# Editing a minibinder against a probable chorismate pyruvate-lyase

The target was a probable chorismate pyruvate-lyase from Pseudomonadota: MTDFPSYPRGLWRSALPPAVVYDRHWARWAVGADSLTARLRAASSRFRVQLLGQRRAMPLRDEWRCLGMSGPAETLVREVLLICDEIPVVYAHTIVHPRSVALDWPFLKALGAQPLGHSLFADPRVQRGDFEFALLDARHPLVRRAHDALGDAPVAGTARLPARRSVFRRGASAMLVTEVFLPALAGFHPPR

The starting design was a 64-residue minibinder with two helices: MSEEELEELYDRIMKRAQKLFDKILKKYSGKNSKIVEALKRAMARFFLRMEDRFDELLDRLEER

Here is the predicted structure of the unmutated complex.
């Protein structure tokens, strides 16, 4: 890396951003005890995951400290679209601490296009941390990657996308799952 | 001012604005649902602009 690229780091907070609170549709999707995948299945006729890629890459500058890393180093990066009725509604970006991936998260190699949440919630040794929330600016790499995956550009006036993240821990290893809510999610209603 | 202090100040300002907006929404609760939904949209837009201003302030603090 010749220079650090300049991009907004996202303001990640434990409380819902106020703009999300007054847009109840986003607020209802952003919170809930059930997995996002289970809620999306319940809100649609067909649900599937599209694997965009799983590769080694450097984490974003607002991600690696969440994993307890002492400095930036390559992580295992998994990207997917969550698709309801053939409409992409969530872009998910997961980074995994580089230590002992095969030992701590063995399912990742064979996961393919299967939902990550099923494996995470099935393992009683996995502990989910509290959610953090942000309204990510259009310049944020996750927003750019989401639009790249959609094959589009930001729609007029949609510079920010709501996002949430949580750290999953198993022993000394950690995984950060970030979910970016795409505009089309507005057409779906979360179950009660 | 540190980034942490700016974030705390921003959080206090946003919470005060939310309390005011919640009082307004409560006053119209159960009356005209179209007015309530329009107010919510306007309030969301206000907070989106506040997010933009806060990001600008953070960017200036990181410039050296």
């Amino acid at each position: 890396m010749t220079d650090f690229p300049s991009y907004p780091r996202g303001l990640w907070r434990s409380a819902l951003p106020p703009a999300v609170v007054y847009d109840r549709h986003w607020a209802r999707w952003a919170v809930g005890a059930d997995s996002l995948t289970a809620r999306l299945r319940a809100a649609s006729s067909r649900f599937r995951v599209q694997l965009l890629g799983q590769r080694r890459a450097m984490p974003l500058r607002d991600e690696w400290r969440c994993l307890g890393m002492s400095g930036p180093a390559e992580t295992l990066v998994r990207e997917v679209l969550l698709i309801c009725d053939e409409i992409p509604v969530v872009y998910a970006h997961t980074i995994v601490h580089p230590r002992s991936v095969a030992l701590d998260w063995p399912f990742l190699k064979a996961l393919g296009a299967q939902p990550l949440g099923h494996s995470l919630f099935a393992d009683p040794r996995v502990q989910r941390g509290d959610f953090e929330f942000a309204l990510l600016d259009a310049r944020h790499p996750l927003v750019r990657r989401a639009h790249d995956a959609l094959g589009d550009a930001p729609v007029a006036g949609t510079a920010r996308l709501p996002a949430r993240r949580s750290v999953f821990r198993r022993g000394a290893s950690a995984m950060l799952v970030t979910e970016v809510f795409l505009p089309a999610l507005a057409g779906f209603h979360p179950p009660r | 001012m540190s980034e942490e202090e700016l974030e705390e100040l921003y959080d206090r300002i946003m919470k005060r604005a939310q309390k005011l907006f919640d009082k307004i929404l409560k006053k119209y609760s159960g009356k005209n649902s179209k007015i309530v939904e329009a107010l919510k949209r306007a309030m969301a837009r206000f907070f989106l602009r506040m997010e933009d201003r806060f990001d600008e302030l953070l960017d200036r603090l990181e410039e050296r």

The target site comprised helical residues Pro18, Ala19, Val21, Tyr22 and Arg24, strand residue Leu135, and loop residues Pro8, Arg9, Arg13, Asp23, Asp137, Arg139 and Arg160. All structures and binding outcomes were computed predictions, not measurements. Below, residues belong to the binder unless assigned to the target.

## E7D, D22F and M43L

Following E7D, D22F and M43L, the complex was predicted to be less stable than with the starting design, the initial running best. Neither binder could be placed reliably, so contacts could not explain the decline.

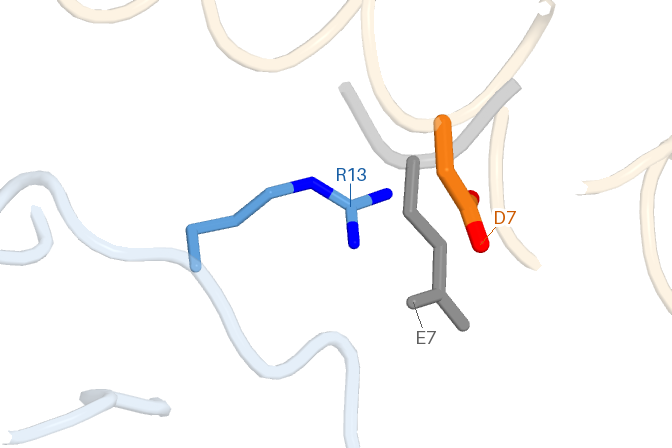
E7D near target Arg13, with the old binder overlaid on the new pose (old side chain gray, new orange, target residues blue). Here and below, any dashes link polar atoms that lie close in one sampled model; the text goes by what most predictions agree on, which may be fewer bonds.

## F21Y and F54V

With F21Y and F54V, predicted binding appeared essentially unaffected. Tyr21 grazed target Val20 and Val54 rested against target Leu11, but the starting design remained the running best.

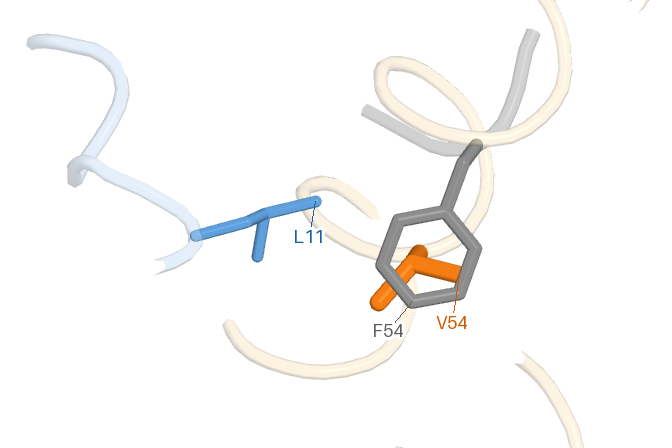
F54V beside target Leu11.

## Q18W, E51Y and D52Q

The candidate carrying Q18W, E51Y and D52Q was expected to come out behind the running best. It added two aromatic side chains and removed two acids, but its placement was too uncertain to interpret.

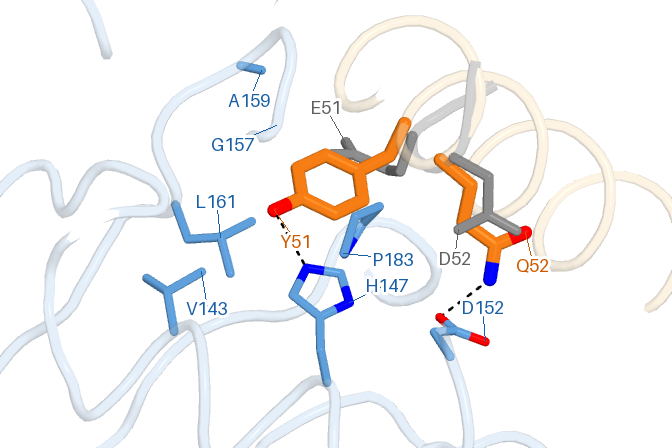
E51Y and D52Q near target Val143, His147, Asp152 and Leu161, with the old binder overlaid on the new pose.

## M14E

The modeled complex suggested that M14E greatly tightened binding. Where the methionine design had lacked a reliable placement, Glu14 in the first helix formed a salt bridge with target Arg13 and lay against target Pro18. Pairing a carboxylate with this arginine probably helped anchor the binder. The candidate became the running best.

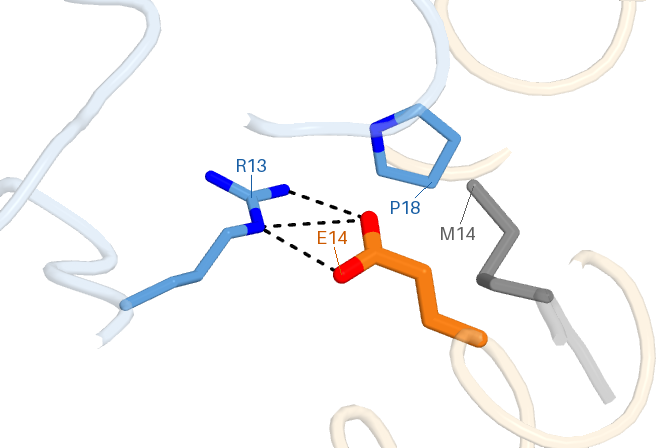
M14E with target Arg13 and Pro18.

## E51D and D59E

Following E51D and D59E, both in the second helix, the modeled complex was far less stable. Asp51 kept the salt bridge to target Arg13 and a backbone hydrogen bond with target Arg160, but lost glutamate's salt bridge and packing with the latter. Either acid at position 59 paired with target Arg139. Shorter reach at 51 may have hurt in this background, although the edits were not separated. Both were discarded.

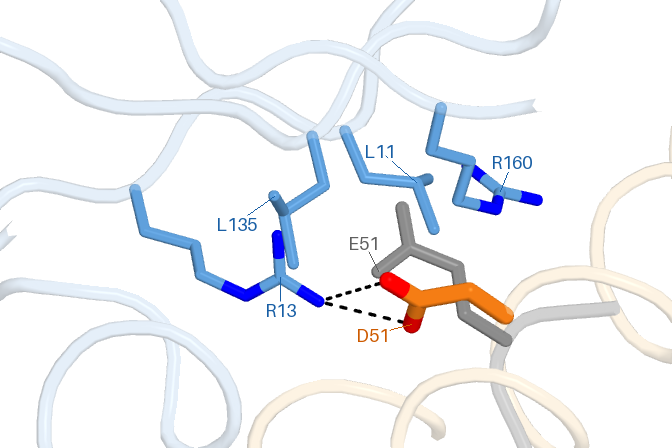
E51D among target Leu11, Arg13, Leu135 and Arg160.

## K40R and A44S

In the presence of K40R and A44S, predicted binding appeared enhanced. On the second helix, Lys40 had leaned on target Tyr22; Arg40 hydrogen-bonded to the backbone of target Val21 and lay against target Arg24, despite their like charges. Ser44 preserved alanine's contact with target Ala19 and added a hydrogen bond to its backbone. Either new bond could have contributed, and both edits were carried forward.

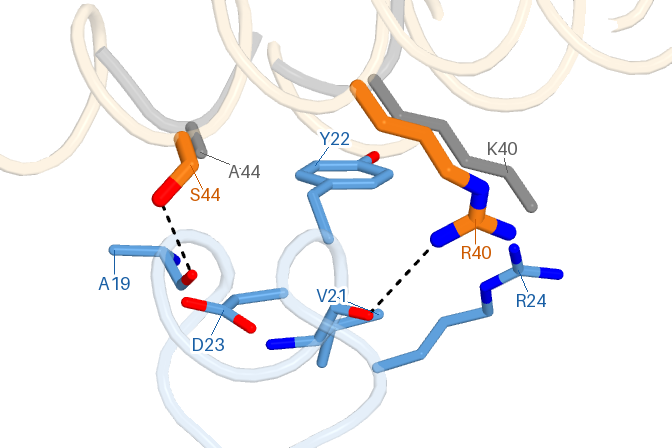
K40R and A44S facing target Ala19, Val21, Tyr22, Asp23 and Arg24.

## R64Q

R64Q was expected to finish about level with the running best. Neither side chain at the binder's C-terminus held a lasting target contact, and the edit was not retained.

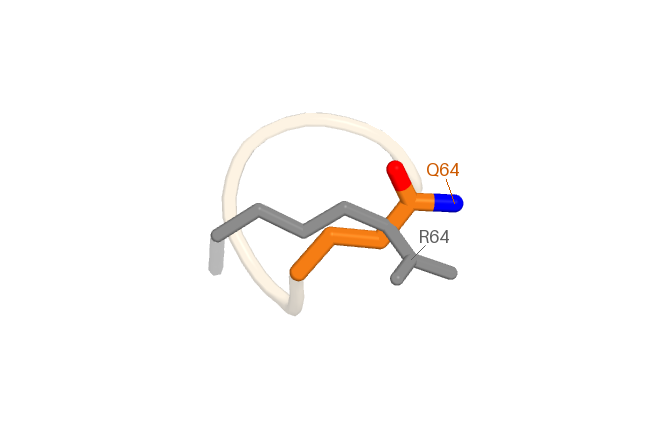
R64Q, with no target residue close enough to draw.

## E37I and F47P

Modeling suggested that E37I and F47P greatly loosened binding. Glu37 had formed a salt bridge with target Arg24, and Phe47 had covered target Pro18, Ala19 and Tyr22; the candidate could no longer be positioned with confidence. Proline removed an aromatic surface and probably disturbed the second helix, though the lost charge may also have mattered.

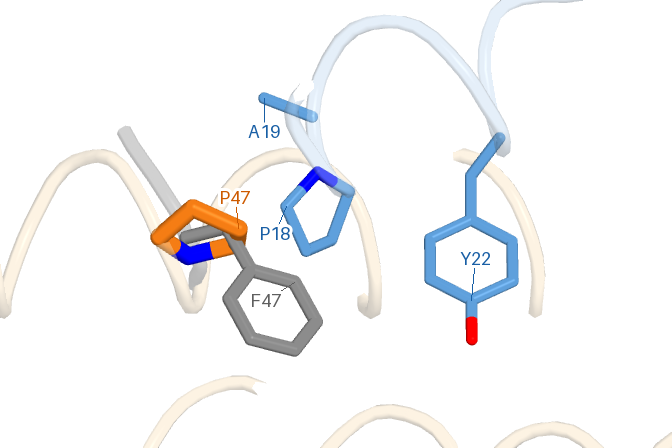
F47P near target Pro18, Ala19 and Tyr22, with the variant overlaid on the earlier pose.

## E3D, E51F and E62D

After E3D, E51F and E62D, the predicted complex was much less stable. Glu51 had bridged target Arg13 and Arg160, whereas Phe51 met target Arg61, Trp64 and Pro72 in a different pose. Positions 3 and 62 made at most glancing contacts, leaving the lost acid at 51 as the likeliest cause.

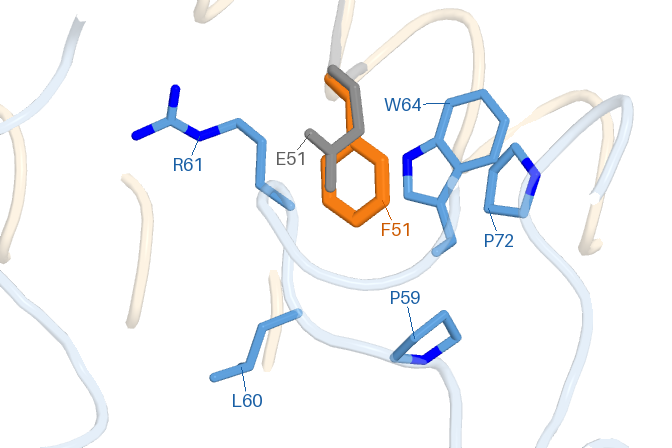
E51F near target Arg61, Trp64 and Pro72, with the old binder overlaid on the new pose.

## E37Q and E51Q

E37Q with E51Q was predicted to fall far behind the running best. The neutral amides gave up the salt bridges to target Arg24, Arg13 and Arg160. The pose shifted again, with Gln51 touching target Arg61 and Pro72 and hydrogen-bonding to target Trp64. Because glutamine nearly matches glutamate in size, the loss pointed to charge.

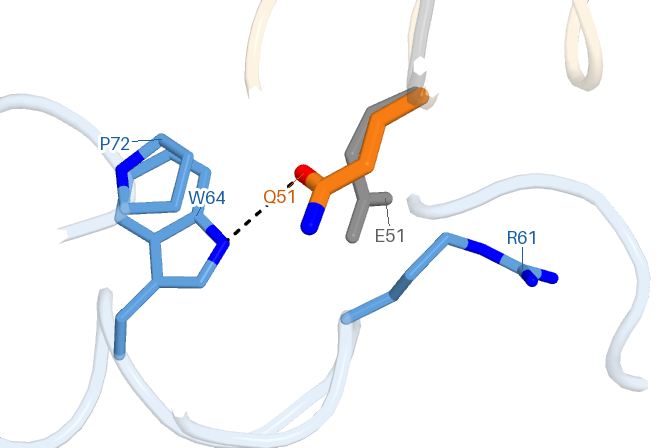
E51Q near target Arg61, Trp64 and Pro72, with the old binder overlaid on the new pose.

## D11F and Q18M

The modeled complex indicated that D11F and Q18M, both in the first helix, tightened binding. Asp11 had made no persistent contact, while Phe11 settled against target Leu11 and Arg13. Met18 kept glutamine's contacts with target Pro18 and Tyr22, including a backbone hydrogen bond, and also reached target Val21. Glu51 gained contact with target Leu11. Added nonpolar packing plausibly explained the joint gain, and both edits entered the running best.

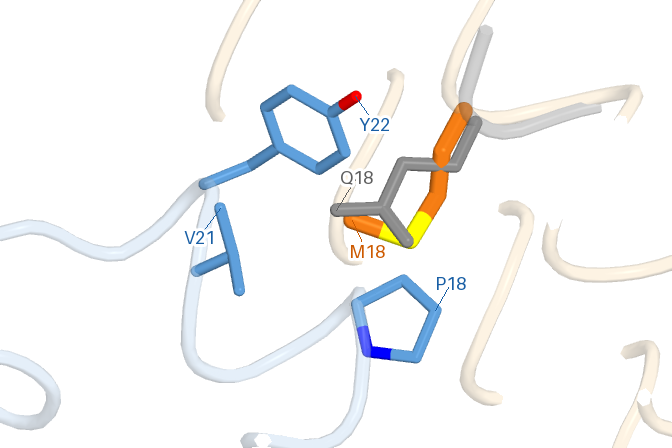
Q18M with target Pro18, Val21 and Tyr22.

## L25F and R40E

Following L25F and R40E, the computed complex was less stable. Position 25 touched target Tyr22 either way. Glu40 removed the like-charge pairing with target Arg24 but forfeited arginine's hydrogen bonds to the backbone of target Val21 and Tyr22. Met18 and Phe21 also lost contacts along that target helix. These losses apparently outweighed new contacts from Glu3 and Asp55.

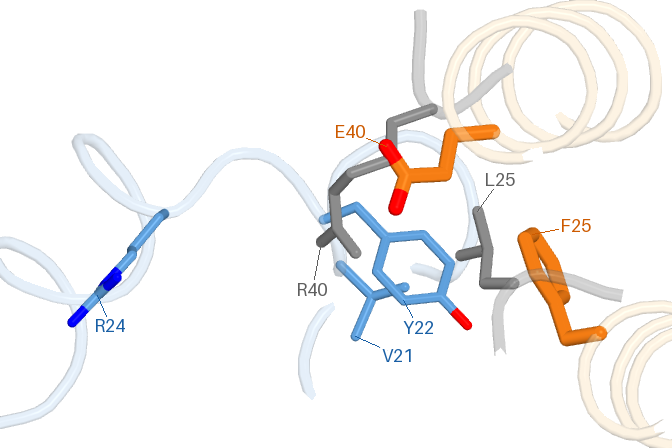
R40E and L25F near target Val21, Tyr22 and Arg24.

## D22M and D55I

With D22M and D55I present, predicted binding appeared diminished. Asp22 had hydrogen-bonded to target Tyr22, which Met22 only brushed. Ile55 reached target Leu11 and avoided the like charge of target Asp137, but surrendered a salt bridge to target Arg160. Met18 and Phe21 again lost contacts. The nonpolar replacements seemed not to repay the polar interactions removed.

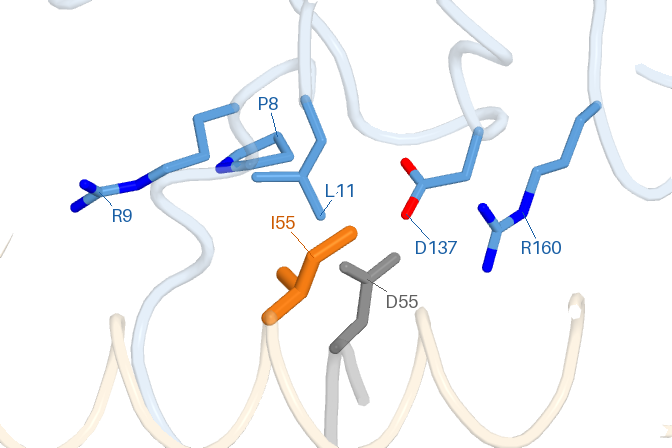
D55I among target Pro8, Arg9, Leu11, Asp137 and Arg160.

## E37D

E37D was expected to come out roughly level with the running best. Glu37 only skimmed target Arg24 in this background, so the shorter, disengaged aspartate had little to lose. Glutamate stayed.

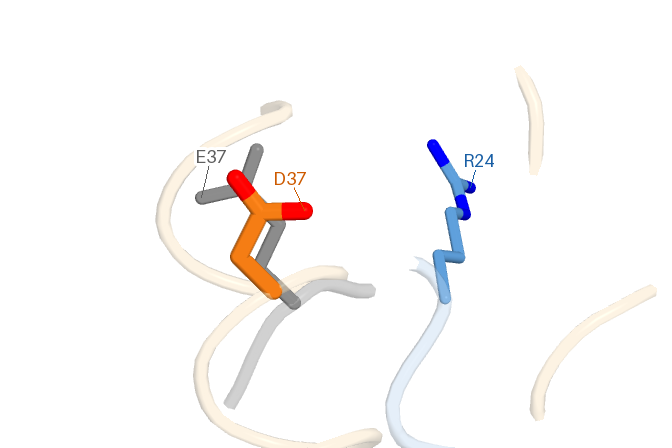
E37D near target Arg24.

## E4I

Modeling suggested that E4I left binding essentially unchanged. Neither residue at this position, early in the first helix, engaged the target steadily. Although Asp55 gained contact with target Pro8, the edit was not kept.

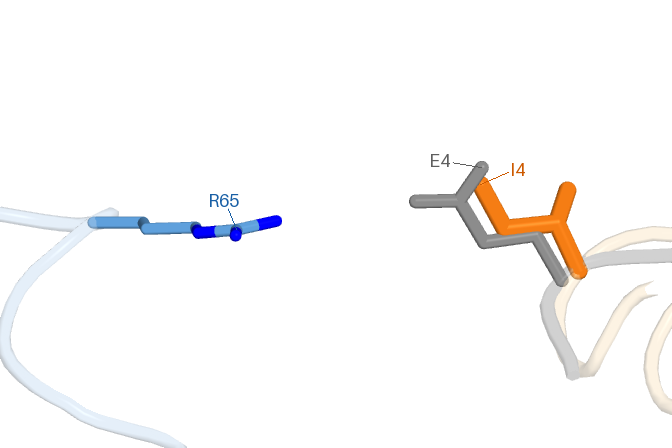
E4I near target Arg65.

## L48A

Following L48A, the modeled complex was about equally stable. Leu48 had rested on target Ala19, whereas alanine only grazed target Ala19, Leu135 and Arg160. Bulk here seemed dispensable, but leucine remained.

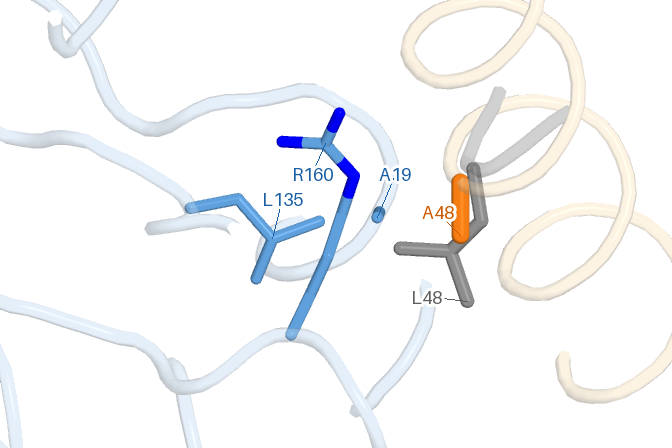
L48A with target Ala19, Leu135 and Arg160.

## E3K, E51D and L58Y

In the presence of E3K, E51D and L58Y, predicted binding appeared enhanced. Lys3 gave up glutamate's salt bridge to target Arg9, while Asp51 took up that arginine in place of target Leu11, Arg13 and Arg160. Tyr58 lay against target Pro8 and Arg9, where leucine had made no lasting contact. Glu7, Tyr10 and Phe11 also gathered against target Arg9, although Glu7 lost its salt bridge there and, like Phe11, left target Leu11.

E51D had earlier accompanied a large decline, so its effect probably depended on context, perhaps this repacking around target Arg9. No edit could be credited alone, and all three were carried forward.

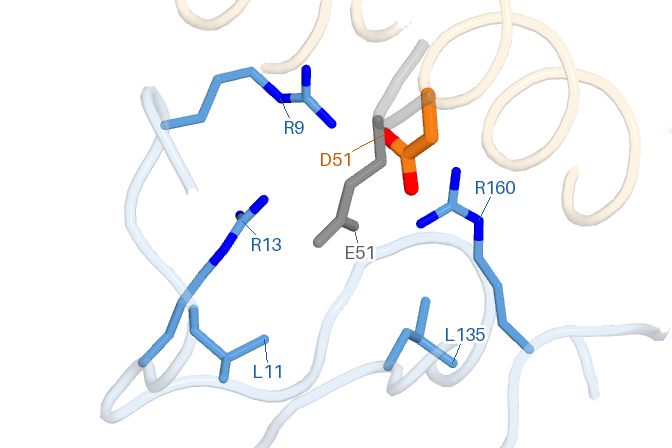
E51D among target Arg9, Leu11, Arg13, Leu135 and Arg160.

## M43F

M43F was predicted to finish about level with the running best. Both side chains contacted target Tyr22 from the second helix, suggesting that either nonpolar surface sufficed. Asp59 gained a salt bridge to target Arg139, but the edit was not adopted.

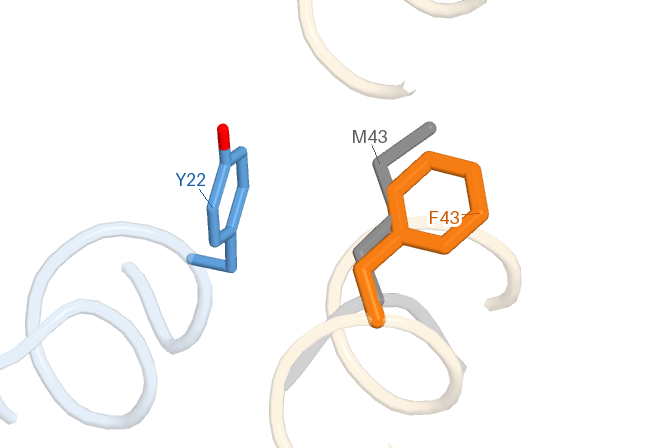
M43F beside target Tyr22.

## The resulting design and the target's preferences

The best design overall combined E3K, D11F, M14E, Q18M, K40R, A44S, E51D and L58Y: MSKEELEELYFRIEKRAMKLFDKILKKYSGKNSKIVEALRRAMSRFFLRMDDRFDELYDRLEER

It was predicted to bind far better than the starting design, with a confidently modeled interface.

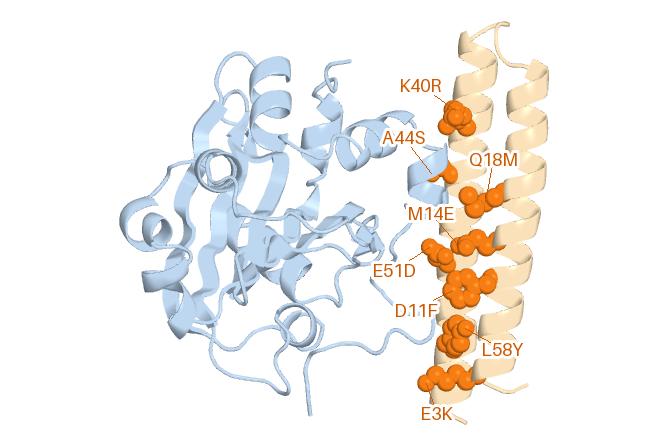
The final complex, with the target pale blue, the binder pale orange and side chains differing from the start as orange spheres.

The predictions favored acids facing the target's arginines. Glu14, opposite target Arg13, provided the only gain traced to a single edit. Position 51 appeared to need a negative charge, with the preferred length depending on its surroundings. In the final model, Asp51 and Asp55 paired with target Arg9, Asp52 and Asp55 with target Arg160, and Glu37 with target Arg24. The aromatic Tyr10, Phe11 and Tyr58 added packing around target Arg9.

Along the target helix bearing Pro18, Ala19 and Tyr22, the predictions favored a nonpolar surface built from binder Met18, Phe21, Leu25, Met43 and Phe47. Polar groups complemented it: Arg40 and Ser44 hydrogen-bonded to the target backbone, and Asp22 to target Tyr22. Positions 4, 43, 48 and 64 tolerated the single edits tried.

The predictions disfavored candidates that neutralized position 51, placed proline at 47, reversed the charge at 40, or made 22 and 55 nonpolar, although each of these changes was examined only alongside other edits.